A nanobody against a bacterial YdhG-like protein

The starting design was a 124-residue nanobody, modelled with its CDR loops against an aromatic-rich patch on a bacterial YdhG-like domain-containing protein.

Target: MPSKNTPPATVDEYIAQLPENVQQIMTKIRAVIKEAAPMAEEKISYGMAGYYLNGGLIWFGGYKKHIGIYPRTAGMVALKEVTAYKGTKGSVHFPLDEPMPYDLIRKIVETRVAENTKT

Starting nanobody: QVQLVESVGGLVQPGDSLRLSCAASGPTDGIAAEAWFRQVPGKEREFVSHIFFLGSTTYADSVEGRFTISRDSAKRTVYLQMNTLAPEDTAAYYCAARYRVTENYREPENYNSWGQGTLVTVSS

Predicted structure:
């Protein structure tokens, strides 16, 4: 087995390093992103799952008590549901101890796709 | 690891401004954040400011409104504009970089690369 000290090379490896319940949530978020942005390139960046489509599209990571989704854009905060969640100026945090809002995450990804594909 | 070099600090009077720069060389792709920390001899390193790879900025309460962090990506340089300096701002200032996103961005141990530090003295 590869060493647990080895940084993950793929999103599969990254998710596999997380607690089992977090893995299930992360796998569902990954599926939402792939469905909403099927042409995006998936890779590890900044120590988390990254998605690229005409530049950086979205990043997400699993943390002790929340999922972090990056970036936080003006288009995303126009989704009023986003403002109900904590985060930094650059992120949105979805608590692991609450129902995960997969429909809102889909809307976020769709917003980011629209932002990155405008000419 | 990226190599970081701070500009020369200085001796200034209360109320003065000073701008520090932190030039990066080597592998700058993949830097998740750059930060400034400061240290008074005999005390622990203190978070000052941080700029995220997506551009958002964060400040310690003691410097917010007076200090501004910025980045010039083309020059691979991060700046700390320090306005309205006071004697309590006297410290060695360090720039730092980390390659991973973390919620503990104020903790020095989460930074992979550090400059050697530059002294800023505000006369009392």
């Amino acid at each position: 087995m590869p060493s647990k000290n080895t940084p993950p090379a793929t999103v599969d490896e990254y998710i596999a390093q997380l607690p089992e319940n977090v893995q299930q949530i992360m796998t569902k978020i990954r599926a939402v992103i792939k469905e909403a942005a099927p042409m995006a390139e998936e890779k590890i960046s900044y120590g988390m799952a990254g998605y690229y489509l005409n530049g950086g599209l979205i990043w997400f990571g699993g943390y002790k008590k929340h999922i972090g989704i990056y970036p936080r854009t003006a288009g995303m905060v126009a989704l009023k549901e986003v403002t109900a969640y904590k985060g930094t100026k650059g992120s949105v945090h979805f608590p692991l101890d609450e129902p995960m809002p997969y429909d809102l995450i889909r809307k976020i990804v769709e917003t980011r796709v629209a932002e990155n594909t405008k000419t | 690891q990226v190599q970081l070099v701070e500009s020369v600090g200085g001796l200034v009077q209360p109320g003065d401004s000073l701008r520090l720069s932190c030039a990066a060389s080597g592998p700058t792709d993949g830097i998740a954040a750059e930060a400034w920390f400061r240290q008074v001899p005999g005390k622990e390193r203190e978070f000052v400011s941080h700029i995220f790879f997506l551009g958002s900025t964060t400040y310690a309460d003691s410097v917010e409104g007076r200090f501004t962090i910025s980045r010039d990506s083309a020059k691979r340089t991060v700046y700390l504009q320090m306005n309205t300096l006071a004697p309590e701002d006297t410290a060695a200032y360090y720039c730092a970089a980390r390659y991973r996103v973390t919620e503990n961005y104020r903790e020095p141990e989460n930074y992979n690369s550090w400059g050697q530090g530059t002294l800023v003295t505000v006369s009392s």

Numbering runs sequentially along each chain, not by an antibody scheme. In CDR1, A32 rested on target Y46. In CDR2, F52 met target Y70, F53 met Y46 and W59, L54 met W59 and P71, and S56 met K89. In CDR3, R100 lay against target G47 and E103 against H66, while V101 touched M48 and Y70 and made a backbone-to-backbone hydrogen bond with Y46.

All structures, and all verdicts on whether a mutation helped binding, came from computation rather than experiment. Each trial mutated the nanobody and was compared with the baseline, the best design up to then.

Trial 1. F52->G, L54->K and V101->I altered the side chains covering target Y70, W59, P71 and M48. Computed binding went down sharply, and no reliable pose emerged. Losing a ring and putting a charge on a nonpolar patch were plausible causes, though the three mutations could not be separated.

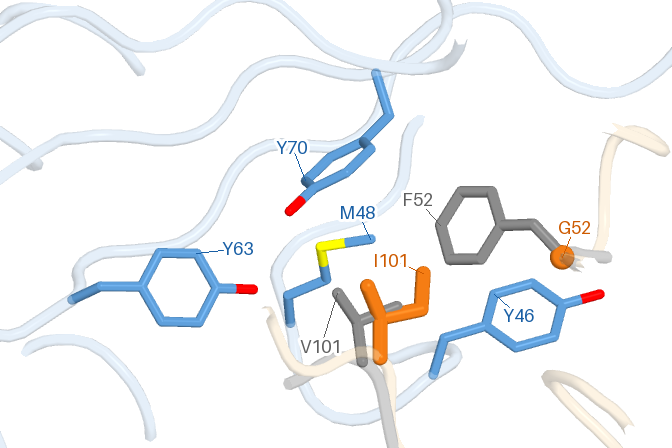
V101->I and F52->G overlaid on the baseline pose near target Y46, M48, Y63 and Y70, with old side chains gray, new ones orange and target residues blue. These views use one predicted model apiece and draw its polar contacts as dashes; some don't hold up in repeat predictions, and the text doesn't count them.

Trial 2. S56->N and E103->I replaced the residues touching target K89 and H66. By the model, the variant was far less likely to bind, and its position was uncertain. Isoleucine may have suited the polar surroundings of H66 poorly, but S56->N could also have contributed.

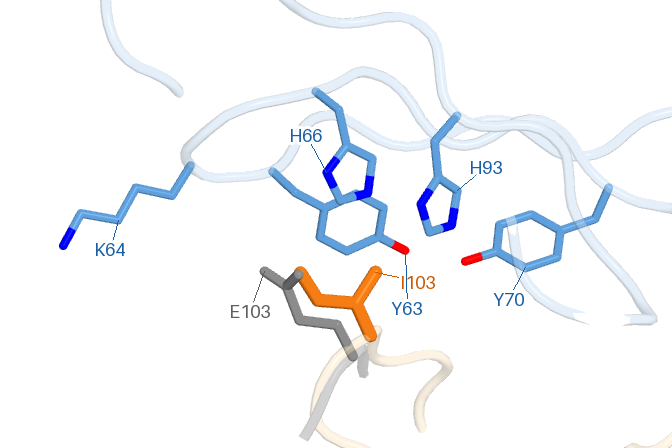
E103->I beside target Y63, K64, H66, Y70 and H93.

Trial 3. F53->G removed the ring lying on target Y46 and W59, and Y99->H changed a CDR3 residue that grazed Y46 and G47. The pair was computed to be strongly unfavorable, with no dependable pose. Glycine probably left a gap between the two target aromatics.

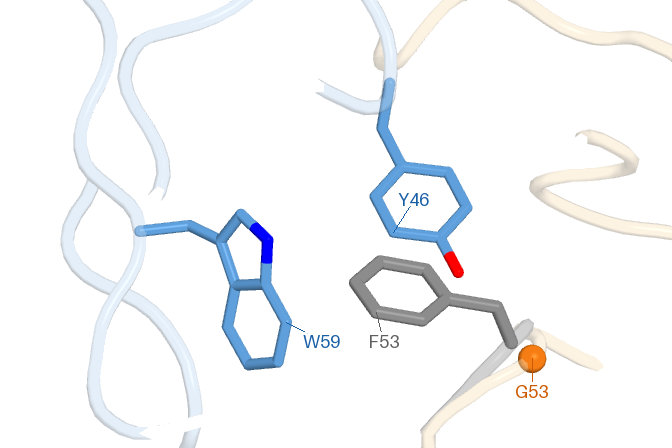
F53->G overlaid on the baseline pose, with target Y46 and W59.

Trial 4. R98->V and R106->S replaced two CDR3 arginines, neither in steady contact with the target. Predicted binding improved, and this became the baseline. The new residues made no steady contact either, so any benefit was presumably indirect, perhaps through loop shape or less positive charge near a lysine-rich target. In this design, E103 lay on target Y63 and hydrogen-bonded to the K64 backbone, while R100 only brushed Y46 and G47.

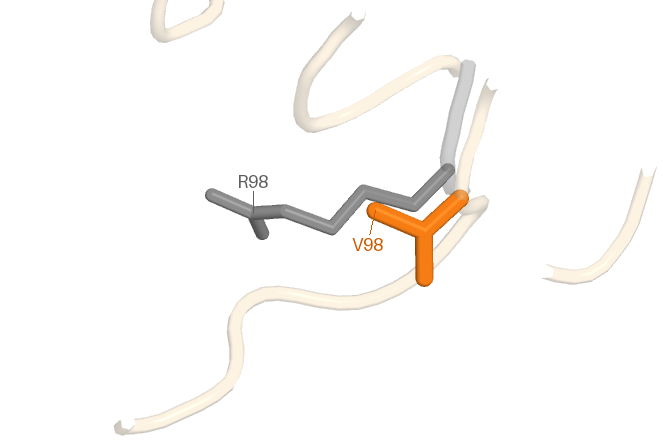
R98->V, with no target residue near enough to draw.

Trial 5. R100->E reversed the charge beside target Y46 and G47, and E103->Y put a ring in place of the glutamate at Y63 and K64. These were predicted to destabilize the complex greatly, and the model could not settle on a pose. Tyrosine may have been unable to reproduce the glutamate's hydrogen bond.

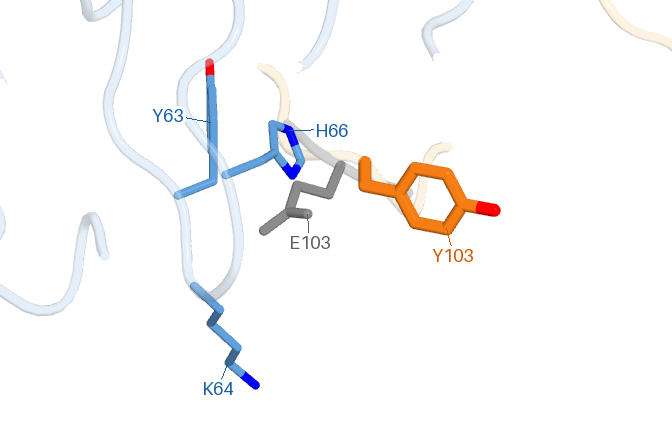
E103->Y overlaid on the baseline pose, with target Y63, K64 and H66.

Trial 6. G30->N changed a CDR1 residue that skimmed target Y46, and S56->L enlarged the one on K89. Predicted binding was essentially unchanged, so the baseline stayed. N30 skimmed target S45 as well, L56 reached T88 alongside K89, and F53 picked up M48. Extra contacts alone were evidently not enough.

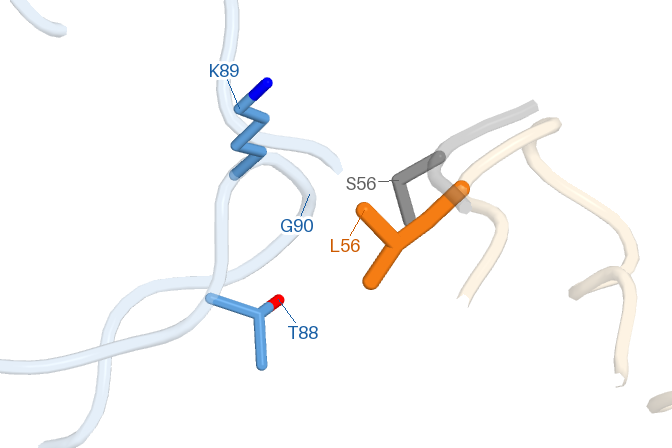
S56->L with target T88, K89 and G90.

Trial 7. T58->D in CDR2 and N104->D in CDR3 added negative charge at positions with no lasting target contact. Computed binding held about level, and the pair was not kept. F53 again reached target M48, but neither aspartate engaged the target, which probably explained their tolerance.

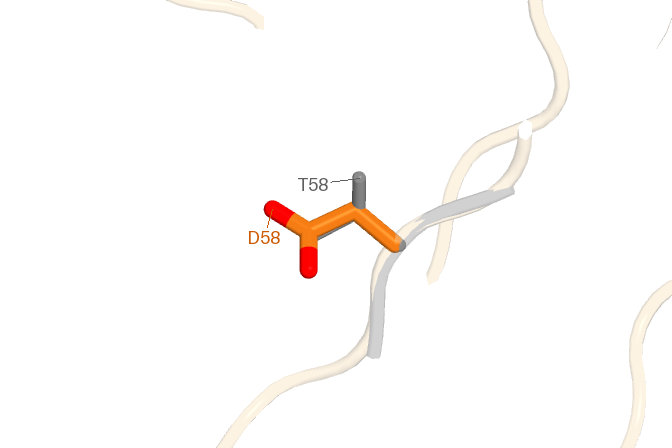
T58->D, with no target residue close enough to show.

Trial 8. A32->F enlarged the small residue on target Y46, and E103->D shortened the one reaching Y63 and K64. The model made binding much less likely and offered no trustworthy pose. Phenylalanine may have crowded Y46, or aspartate, despite keeping the charge, may have fallen short of the K64 backbone.

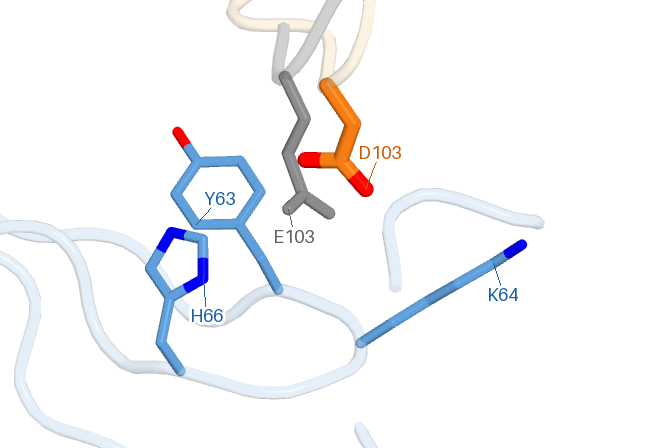
E103->D overlaid on the baseline pose, with target Y63, K64 and H66.

Trial 9. F52->P replaced the ring on target Y70, and R100->H changed the light contact with Y46 and G47. Predicted binding was greatly reduced, with no convincing placement. Proline would have given up the aromatic contact and might have distorted CDR2, although the histidine's share was unknown.

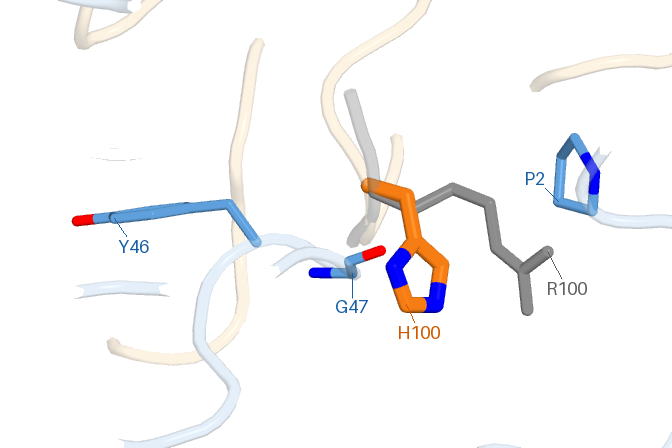
R100->H overlaid on the baseline pose, with target P2, Y46 and G47.

Trial 10. G30->N and I31->V changed two CDR1 residues at the fringe of target Y46. The variant was about as likely to bind, by the model, and was set aside. N30 brushed target S45 and Y46, and V31 still brushed Y46, suggesting that this edge tolerated modest changes.

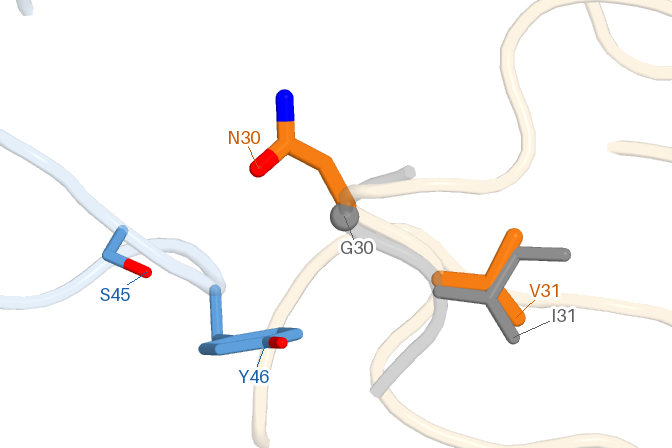
G30->N and I31->V beside target S45 and Y46.

Trial 11. R100->A trimmed the side chain near target Y46 and G47, and E103->K reversed the charge at Y63 and K64. Computed binding fell steeply, and no clear pose remained. Lysine cannot accept a hydrogen bond as glutamate does and may have been repelled by target K64, though losing R100 could also have mattered.

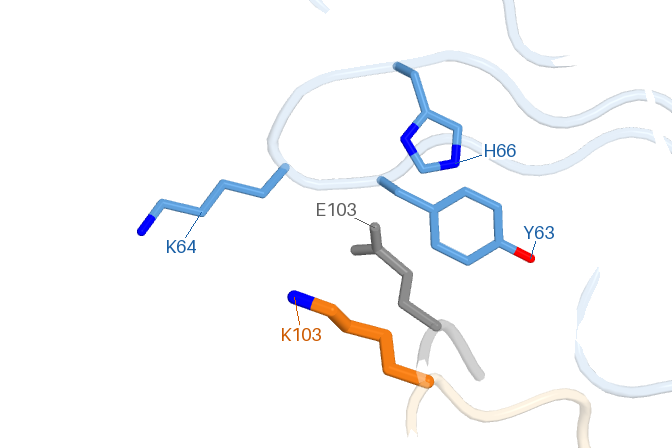
E103->K with target Y63, K64 and H66.

Trial 12. S56->Y placed a ring at the contact with target K89, and N104->D changed a residue off the interface. Together they were predicted to stabilize the complex, and both entered the baseline. Y56 lay against target T88 and K89, F53 gained M48, and D104 stayed unengaged. Since N104->D and the M48 contact had both appeared in neutral trial 7, tyrosine was the likelier contributor, perhaps offering lysine a flat face that leucine could not.

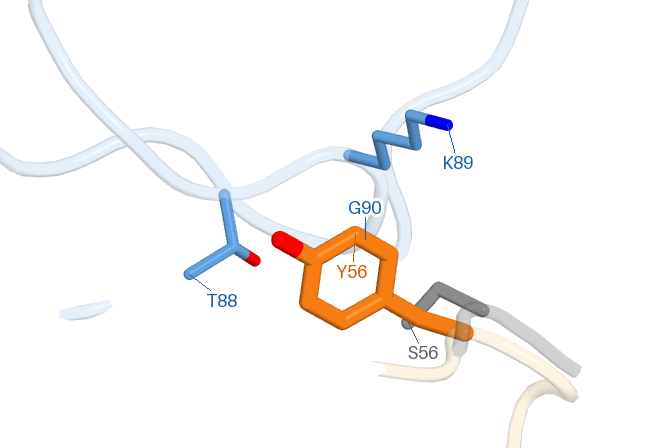
S56->Y with target T88, K89 and G90.

Trial 13. F53->L, Y56->G and V101->I changed the residues on target Y46, M48 and W59, on T88 and K89, and on M48 and Y70, respectively. The combination was computed to be highly unfavorable and yielded no reliable pose. Losing two rings probably cost packing, and isoleucine may have been too bulky at 101.

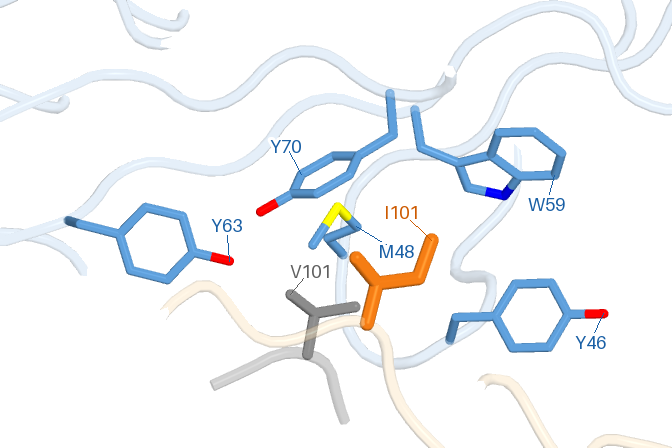
V101->I among target Y46, M48, W59, Y63 and Y70.

Trial 14. G30->N, at the edge of target Y46, came with T102->V and N112->D, at CDR3 positions lacking steady contact. Computed binding went up, and all three were carried forward. N30 only grazed target S45 and Y46, and the other two stayed unengaged, so contacts did not explain the gain. G30->N had been in two neutral trials, pointing tentatively to the CDR3 pair.

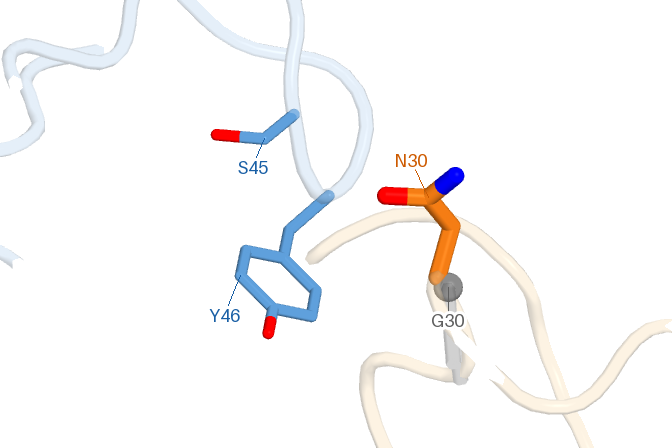
G30->N next to target S45 and Y46.

Trial 15. A32->S added a hydroxyl at target Y46, and F52->R exchanged the ring on Y70 for a cation. Predicted binding was reduced by a wide margin. S32 still touched target Y46, but R52 left Y70 to hydrogen-bond with T88 and the K89 backbone, and the backbone of binder T57 also bonded to K89. These polar links apparently could not replace the aromatic packing.

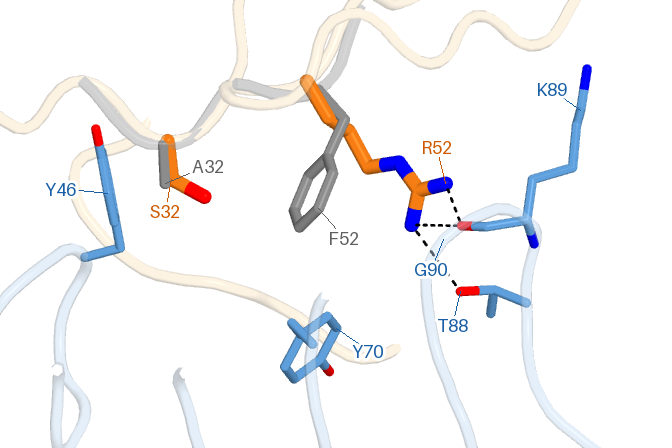
F52->R and A32->S with target Y46, Y70, T88, K89 and G90.

Trial 16. A32->L enlarged the residue on target Y46, and F53->H put a polar ring against Y46, M48 and W59. The variant was far less likely to bind, by the model, and could not be placed with confidence. Crowding at 32 or weaker nonpolar packing at 53 could each have been responsible.

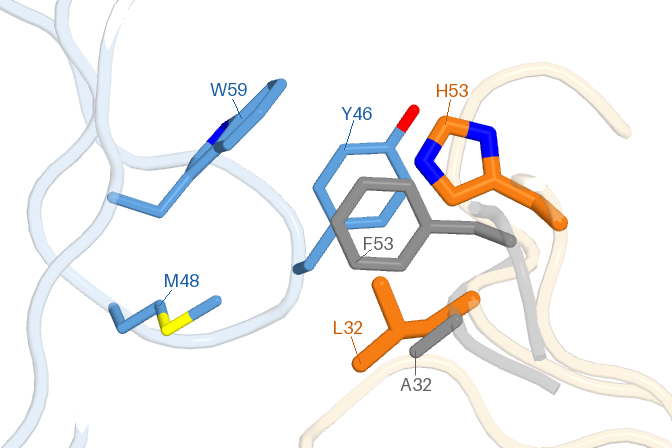
F53->H and A32->L overlaid on the baseline pose, with target Y46, M48 and W59.

The best design came from trial 14 and carried G30->N, S56->Y, R98->V, T102->V, N104->D, R106->S and N112->D. Its predicted binding was far better than the start's, with moderate confidence in the interface.

Final nanobody: QVQLVESVGGLVQPGDSLRLSCAASGPTDNIAAEAWFRQVPGKEREFVSHIFFLGYTTYADSVEGRFTISRDSAKRTVYLQMNTLAPEDTAAYYCAAVYRVVEDYSEPENYDSWGQGTLVTVSS

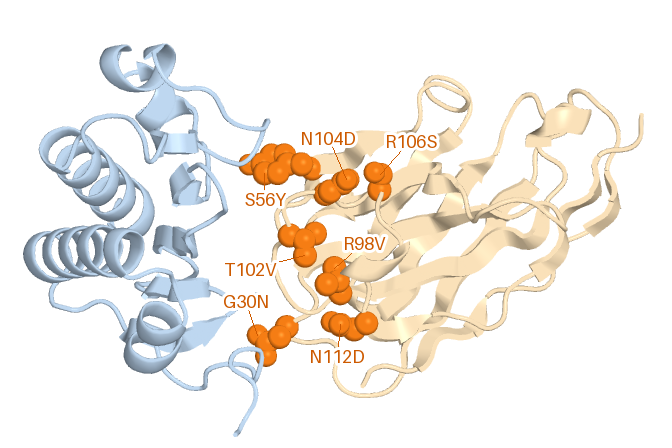
The final complex, with the target pale blue, the binder pale orange and the mutated side chains as orange spheres.

The predictions favored a nonpolar core on this target: binder F52 on target Y70, F53 on Y46, M48 and W59, L54 on W59 and P71, and a small A32 on Y46. They favored V101 on M48 and Y70, with its backbone bonded to Y46, and a full-length glutamate at 103 reaching Y63 and the K64 backbone. Tyrosine suited position 56, finally resting on target K89 and G90, and sets of mutations that lowered CDR3's net charge away from the interface accompanied each gain.

Because mutations always came in groups, these preferences remained inferences. The predictions argued against giving up the phenylalanines, even for new hydrogen bonds, against bulk at 32 or 101, against charge at 54, and against replacing R100 or E103.